User: The target is a GNAT family N-acetyltransferase from Chitinibacteraceae.

Target sequence: MILRAATGSDASFLLALRTDPMALKYMPLLKLDLAAMLTRIAAAAQEINLTESAELMYIIELDGVAVGMVGANQRSPMMRYTEVAYSLLPEWRGKGLATQALCLWIELLLSTGYRRLGALISAHNQPSLTLAARVGFVREGVLRQHFLIAGESQDQVVLGLLASEWPQTLQGSQNVPD

Starting minibinder: SLNLEPLVKGLIDVFLDNPKVRDHGKKMKRLFTASPEMKKKVVKAVEEMIDDINNLDIDSPKALEKFFKKFMEVLKKQ

This is the structural model for those sequences.
Amino acid sequence: MILRAATGSDASFLLALRTDPMALKYMPLLKLDLAAMLTRIAAAAQEINLTESAELMYIIELDGVAVGMVGANQRSPMMRYTEVAYSLLPEWRGKGLATQALCLWIELLLSTGYRRLGALISAHNQPSLTLAARVGFVREGVLRQHFLIAGESQDQVVLGLLASEWPQTLQGSQNVPD
Amino acid sequence: SLNLEPLVKGLIDVFLDNPKVRDHGKKMKRLFTASPEMKKKVVKAVEEMIDDINNLDIDSPKALEKFFKKFMEVLKKQ
Repeated sequence: MILRAATGSDASFLLALRTDPMALKYMPLLKLDLAAMLTRIAAAAQEINLTESAELMYIIELDGVAVGMVGANQRSPMMRYTEVAYSLLPEWRGKGLATQALCLWIELLLSTGYRRLGALISAHNQPSLTLAARVGFVREGVLRQHFLIAGESQDQVVLGLLASEWPQTLQGSQNVPD
Repeated sequence: SLNLEPLVKGLIDVFLDNPKVRDHGKKMKRLFTASPEMKKKVVKAVEEMIDDINNLDIDSPKALEKFFKKFMEVLKKQ
């Protein structure tokens, strides 16, 4: 498995990820046309750094095949903070690939000098909440009615992962009491 | 309109990443970077072709070739 920066040639793949019913159930994804996606990819940062605030859009590749994406948004170079996201095509879910990709992504971000990674996950998205706990994210709170998705309010769970905690929280992927 | 330069860059990537049309991508890149005046013409040509972009099969070398020919025609009219 490798992670690589998206290019314009990934635009159709990234559009397909946004049309997935599971993604649309839990995320406020506006429909993008190809021109908008090409524009977004080209505006994204081409390297992981602490000098730009532009989003990161990376492709999850398994044996040369694009299977998903990892992302970083709300980047703050000054705070060394970013929110992270991931998505897999439906046929690649339930195989441990999301855990592998997210761990690689966390390692790349933290090795660059990020000190805190955030995640915002719908309270209804139990599979993603379970995954976040598995990779070591700590639940910090709930933003009530934070997103309006298909005309319905969805609470968002706020999670964080600290550089000082990595990789110690990875093996259990849970906040186990002492 | 001022933000259409990223769209041009994304289109150039589509062509450069496909070996069958890579030379067309190189030409688009040269035109885009040749001068401020040529850059404006390239951006305007792409602006006029947004509907063509939104209907483009970026995985088809035949579709990319057809798009490039139209792009050159539109650019010449600037």

Advisor: All structures and binding effects here are predicted from modelled interfaces, not measured.

User: Binder I58 sits in a loop and rests against target S9, S12 and L34. Does I58→V make the association less stable?

Advisor: Yes, it is predicted to become far less stable. Valine only grazes target S12 and L34 and loses S9. It is one carbon shorter than isoleucine, and that reach seems necessary to fill this patch. The starting design remains the running best.

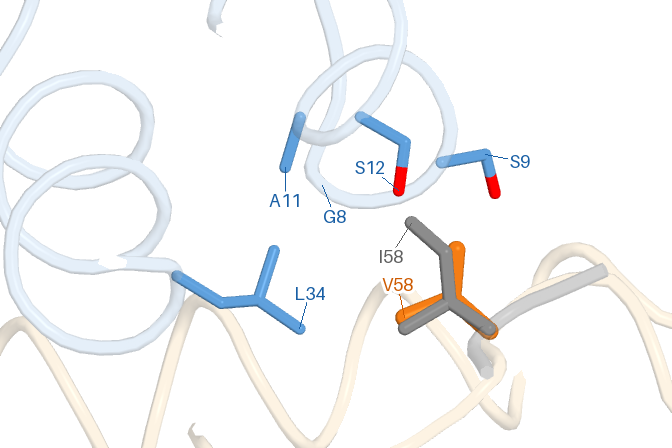
Binder I58→V beside target S9, S12 and L34, with the old side chain gray, the new one orange and target residues blue. The close-ups each come from a single predicted structure, whose polar contacts are dashed; the text counts only contacts that most of the models share.

User: Binder I53, in helix 3, lies against target A35. What is the expected binding outcome of I53→P?

Advisor: Probably greatly diminished binding, so I53 stays. The proline cannot be placed reliably, leaving no contacts to interpret. Proline lacks the backbone NH that a helix uses for hydrogen bonding, so it may distort helix 3.

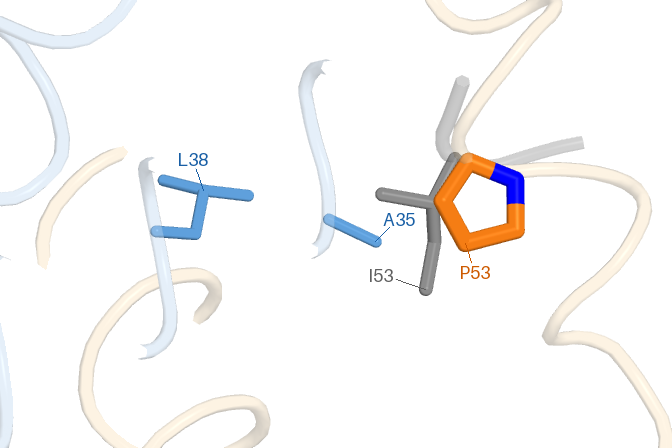
Binder I53→P with target A35 and L38.

User: Binder D13, in helix 1, just brushes target T7 and G8. With D13→S, does the binder become less sticky toward the target?

Advisor: No, it is predicted to become stickier. Serine forms a hydrogen bond to the backbone of target G8. Its small, neutral hydroxyl probably fits against that backbone more easily than a charged carboxylate does. D13→S joins the running best.

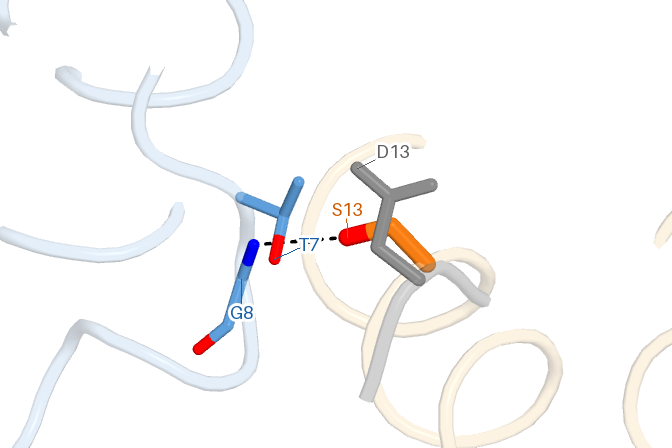
Binder D13→S with target T7 and G8.

User: Binder P6, in helix 1, contacts target T39. Does P6→N make the association less stable?

Advisor: No, the modelled association becomes more stable. Asparagine keeps target T39 and also reaches A42 and A43, while binder L2 gains contact with T39. The broader coverage may explain the gain, and removing proline may also let the helix settle differently. P6→N is carried forward alongside D13→S.

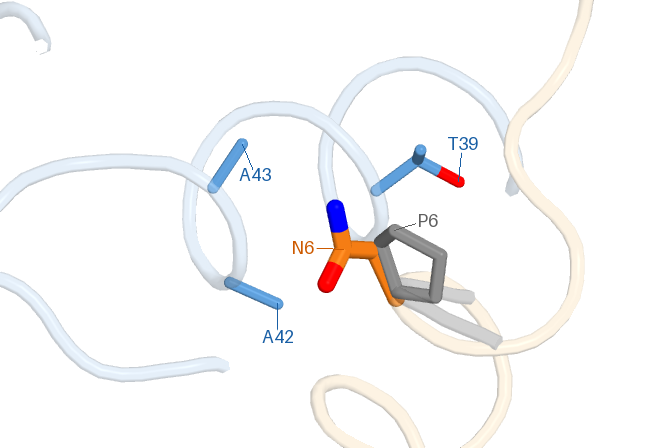
Binder P6→N with target T39, A42 and A43.

User: Binder N6 now meets target T39, A42 and A43. What is the expected outcome of N6→K?

Advisor: Probably unchanged binding. Lysine covers the same target residues, and binder I58 picks up target A11 without evident benefit. The asparagine amide therefore seems dispensable, but the running best keeps N6.

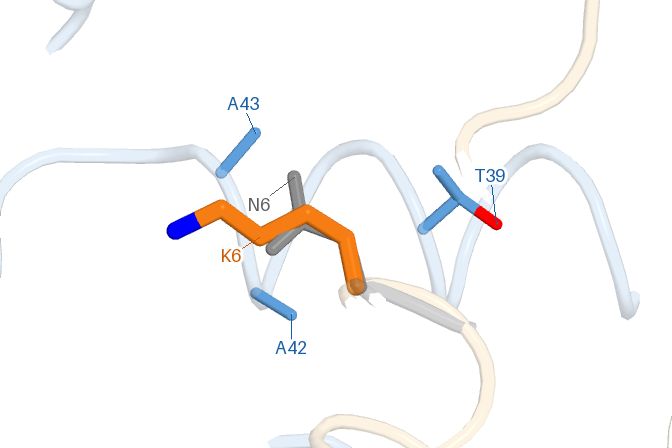
Binder N6→K with target T39, A42 and A43.

User: Starting again from binder N6 against target T39, A42 and A43, does N6→L make the binder less sticky?

Advisor: No, it is predicted to be about equally sticky. Leucine holds target A42 and A43 but not T39, and binder I58 again gains target A11. Asparagine, lysine and leucine fare alike, which suggests that reaching the alanines, or simply replacing proline, matters more than polarity. N6 stays.

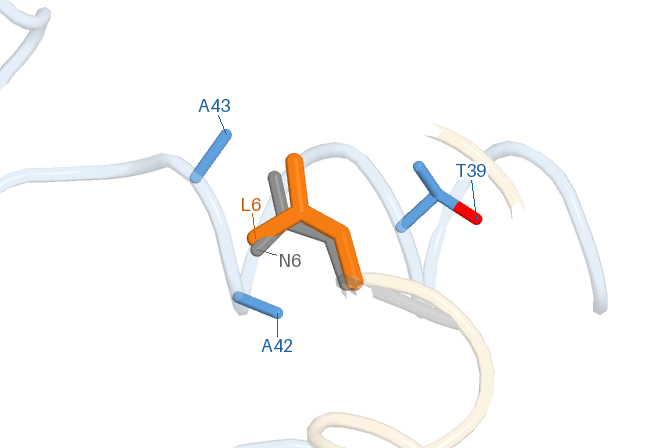
Binder N6→L with target T39, A42 and A43.

User: Binder L11, in helix 1, makes only glancing contact with target L38. Does L11→R destabilize the association?

Advisor: Yes, the computed association is far less stable. Arginine still only skims target L38, but binder I58 loses target S9 and S12, while binder I53 gains target L34. Leucine may support the binder's hydrophobic core, where a charge could shift the parts that face the target. L11 is retained.

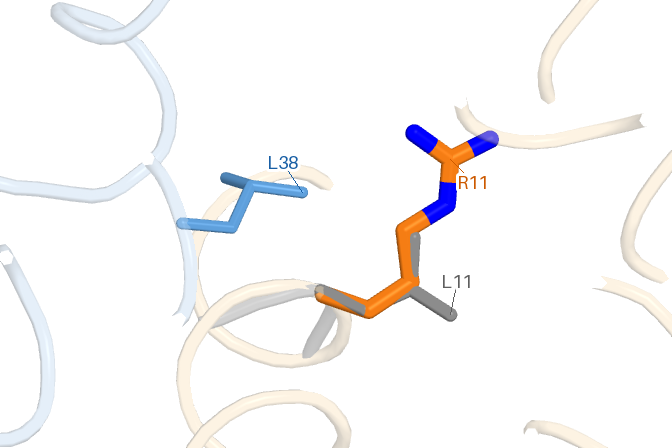
Binder L11→R with target L38.

User: Binder L7, in helix 1, nestles against target A35 and L38. What is expected of L7→F?

Advisor: Probably much weaker binding, so L7 stays. Phenylalanine meets the same target residues, but binder I53 loses its contact with target A35. The rigid ring may crowd a spot that helices 1 and 3 share, displacing its neighbour.

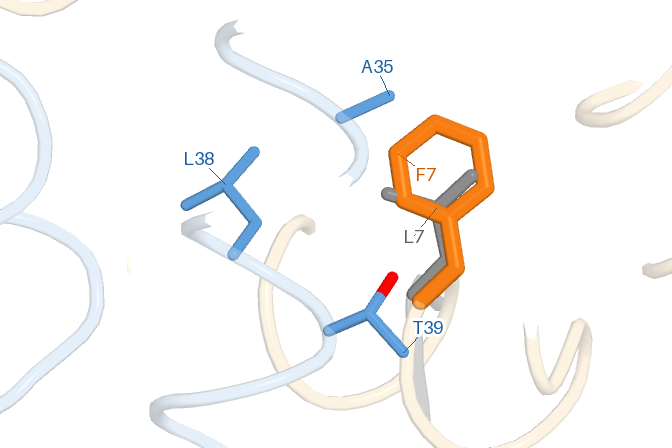
Binder L7→F with target A35, L38 and T39.

User: Binder G10, in helix 1, lightly touches target G8, L38 and A42. Is the G10→Y mutant less sticky?

Advisor: Yes, it is predicted to be far less sticky. The modelling gives tyrosine no dependable position, so the cause is uncertain. Glycine probably lets helix 1 lie close to the target, leaving no room for an aromatic ring. The running best keeps G10.

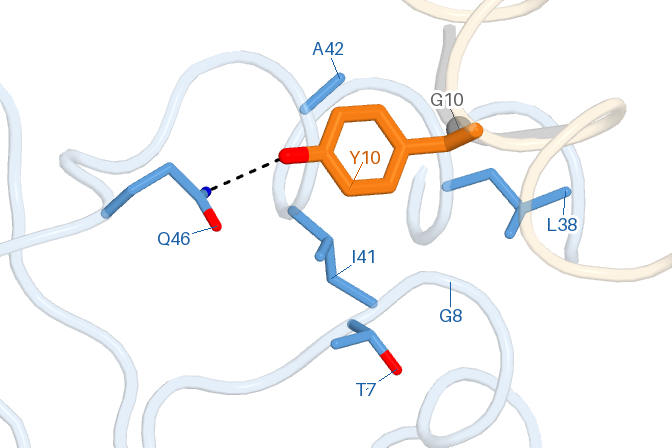
Binder G10→Y with target residues including G8, L38, I41 and A42.

User: Binder L56, in a loop, grazes target L34. Does L56→K make the association less stable?

Advisor: Yes, it is predicted to be less stable. Lysine's contact with target L34 is just as faint, but binder I58 loses target S9 and S12, and binder I53 gains target L34. The same shift accompanies L11→R, suggesting that a charge here also unsettles the loop carrying I58. L56 stays.

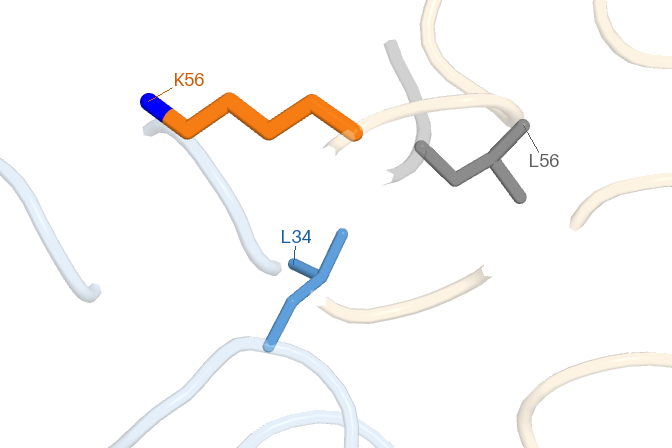
Binder L56→K with target L34.

User: For that same binder L56, at the fringe of target L34, what is the expected outcome of L56→M?

Advisor: Probably about the same binding. Methionine also only brushes target L34, and binder I58 keeps its contacts. Taken with the lysine mutant, this suggests that hydrophobic character matters here more than exact shape. The change is not carried forward.

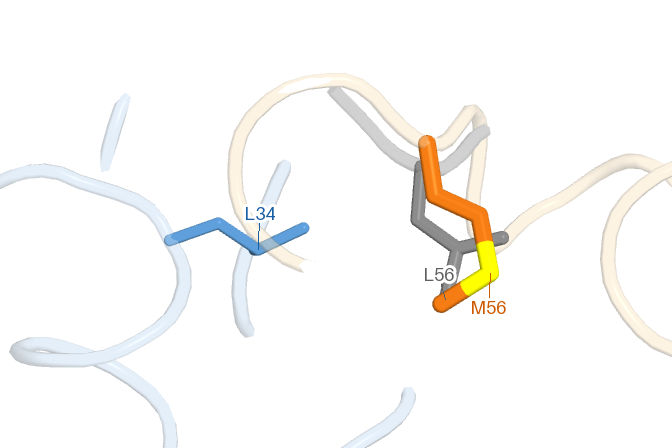
Binder L56→M with target L34.

User: Binder D23, in helix 2, has no consistent contact with the target. Does D23→K make the binder less sticky?

Advisor: No, its predicted stickiness is about equal. Lysine does not engage the target either, so the position is probably too remote for the charge reversal to matter. D23 remains.

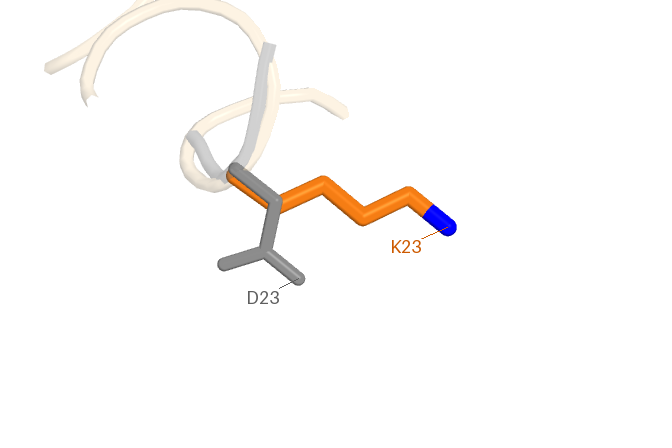
Binder D23→K, with no target residue near enough to draw.

User: Back at binder L11, which skims target L38, does L11→Q make the association less stable?

Advisor: Yes, the modelled association is less stable, though the drop is smaller than with arginine. Glutamine skims target L38 too, so the contacts do not explain the loss. Both mutants fit a need for a hydrophobic residue within the binder, with a neutral polar group less disruptive than a charged one. L11 is kept.

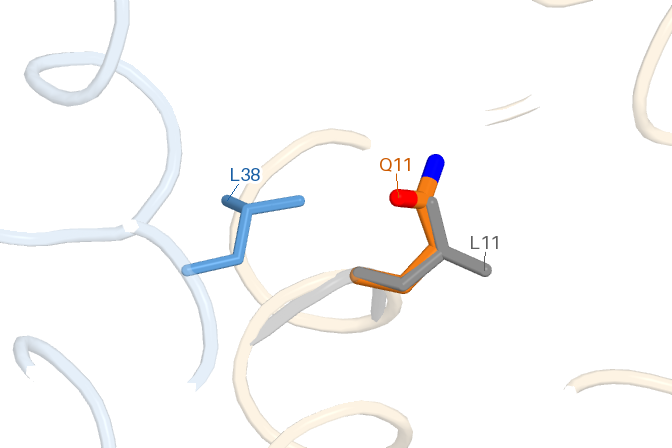
Binder L11→Q with target L38.

User: Binder V14, in helix 1, sits against target G8. What is the expected binding outcome of V14→I?

Advisor: Probably unchanged binding. Isoleucine keeps target G8 and extends to L38, but binder I58 loses target L34. The gain and loss may offset each other, and V14 stays.

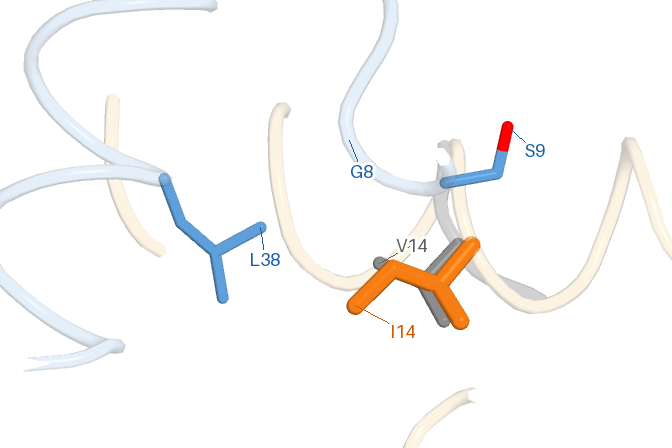
Binder V14→I with target G8, S9 and L38.

User: Binder I53 leans on target A35. With I53→V, does the binder become less sticky?

Advisor: No, it is predicted to be about as sticky. Valine still reaches target A35, and binder I58 gains target A11. The shortening that is costly at binder position 58 seems tolerable here because the contact survives, and valine, unlike proline, preserves backbone hydrogen bonding. I53 is retained.

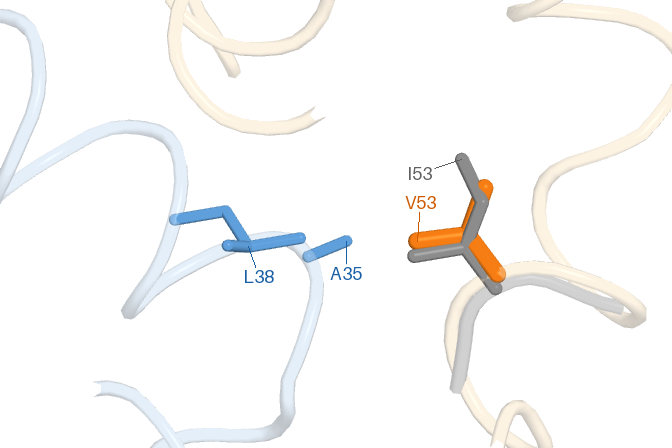
Binder I53→V with target A35 and L38.

User: Which design comes out best overall?

Advisor: The one carrying D13→S + P6→N. It is predicted to bind far better than the starting design, and its interface is modelled with confidence.

Final sequence: SLNLENLVKGLISVFLDNPKVRDHGKKMKRLFTASPEMKKKVVKAVEEMIDDINNLDIDSPKALEKFFKKFMEVLKKQ

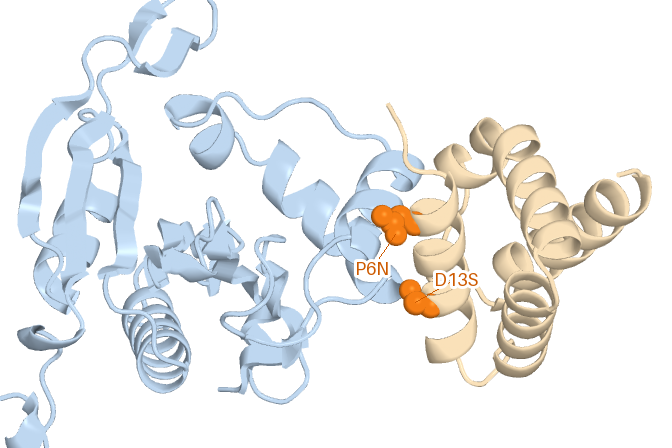
The whole final complex, with the target pale blue, the binder pale orange and the side chains from D13→S + P6→N as orange spheres.

User: What does this target want from a binder?

Advisor: The predictions favor a close fit of aliphatic side chains, supported by hydrogen bonds. On the binder, L7 covers target A35 and L38, I53 meets A35, V14 meets G8, and I58 spans S9, S12 and L34. Binder position 7 prefers leucine to phenylalanine and position 58 prefers isoleucine to valine, while positions 14 and 53 accept either valine or isoleucine.

Among the polar contacts, the predictions favor serine over aspartate at binder position 13, where it bonds to the backbone of target G8. Binder D17 hydrogen-bonds to target T7 and S9, and binder N54 to target D33 and the backbone of L34 and A35, although no mutant tests either. Binder position 6 does well with asparagine, lysine or leucine reaching target A42 and A43, and nearby binder L2 rests on target A35 and T39.

The predictions also favor keeping binder positions 11 and 56 hydrophobic, even though they hardly meet the target. The changes to avoid in the binder are polar or charged residues at 11, lysine at 56, proline at 6 or 53, and aromatic bulk in place of L7 or G10.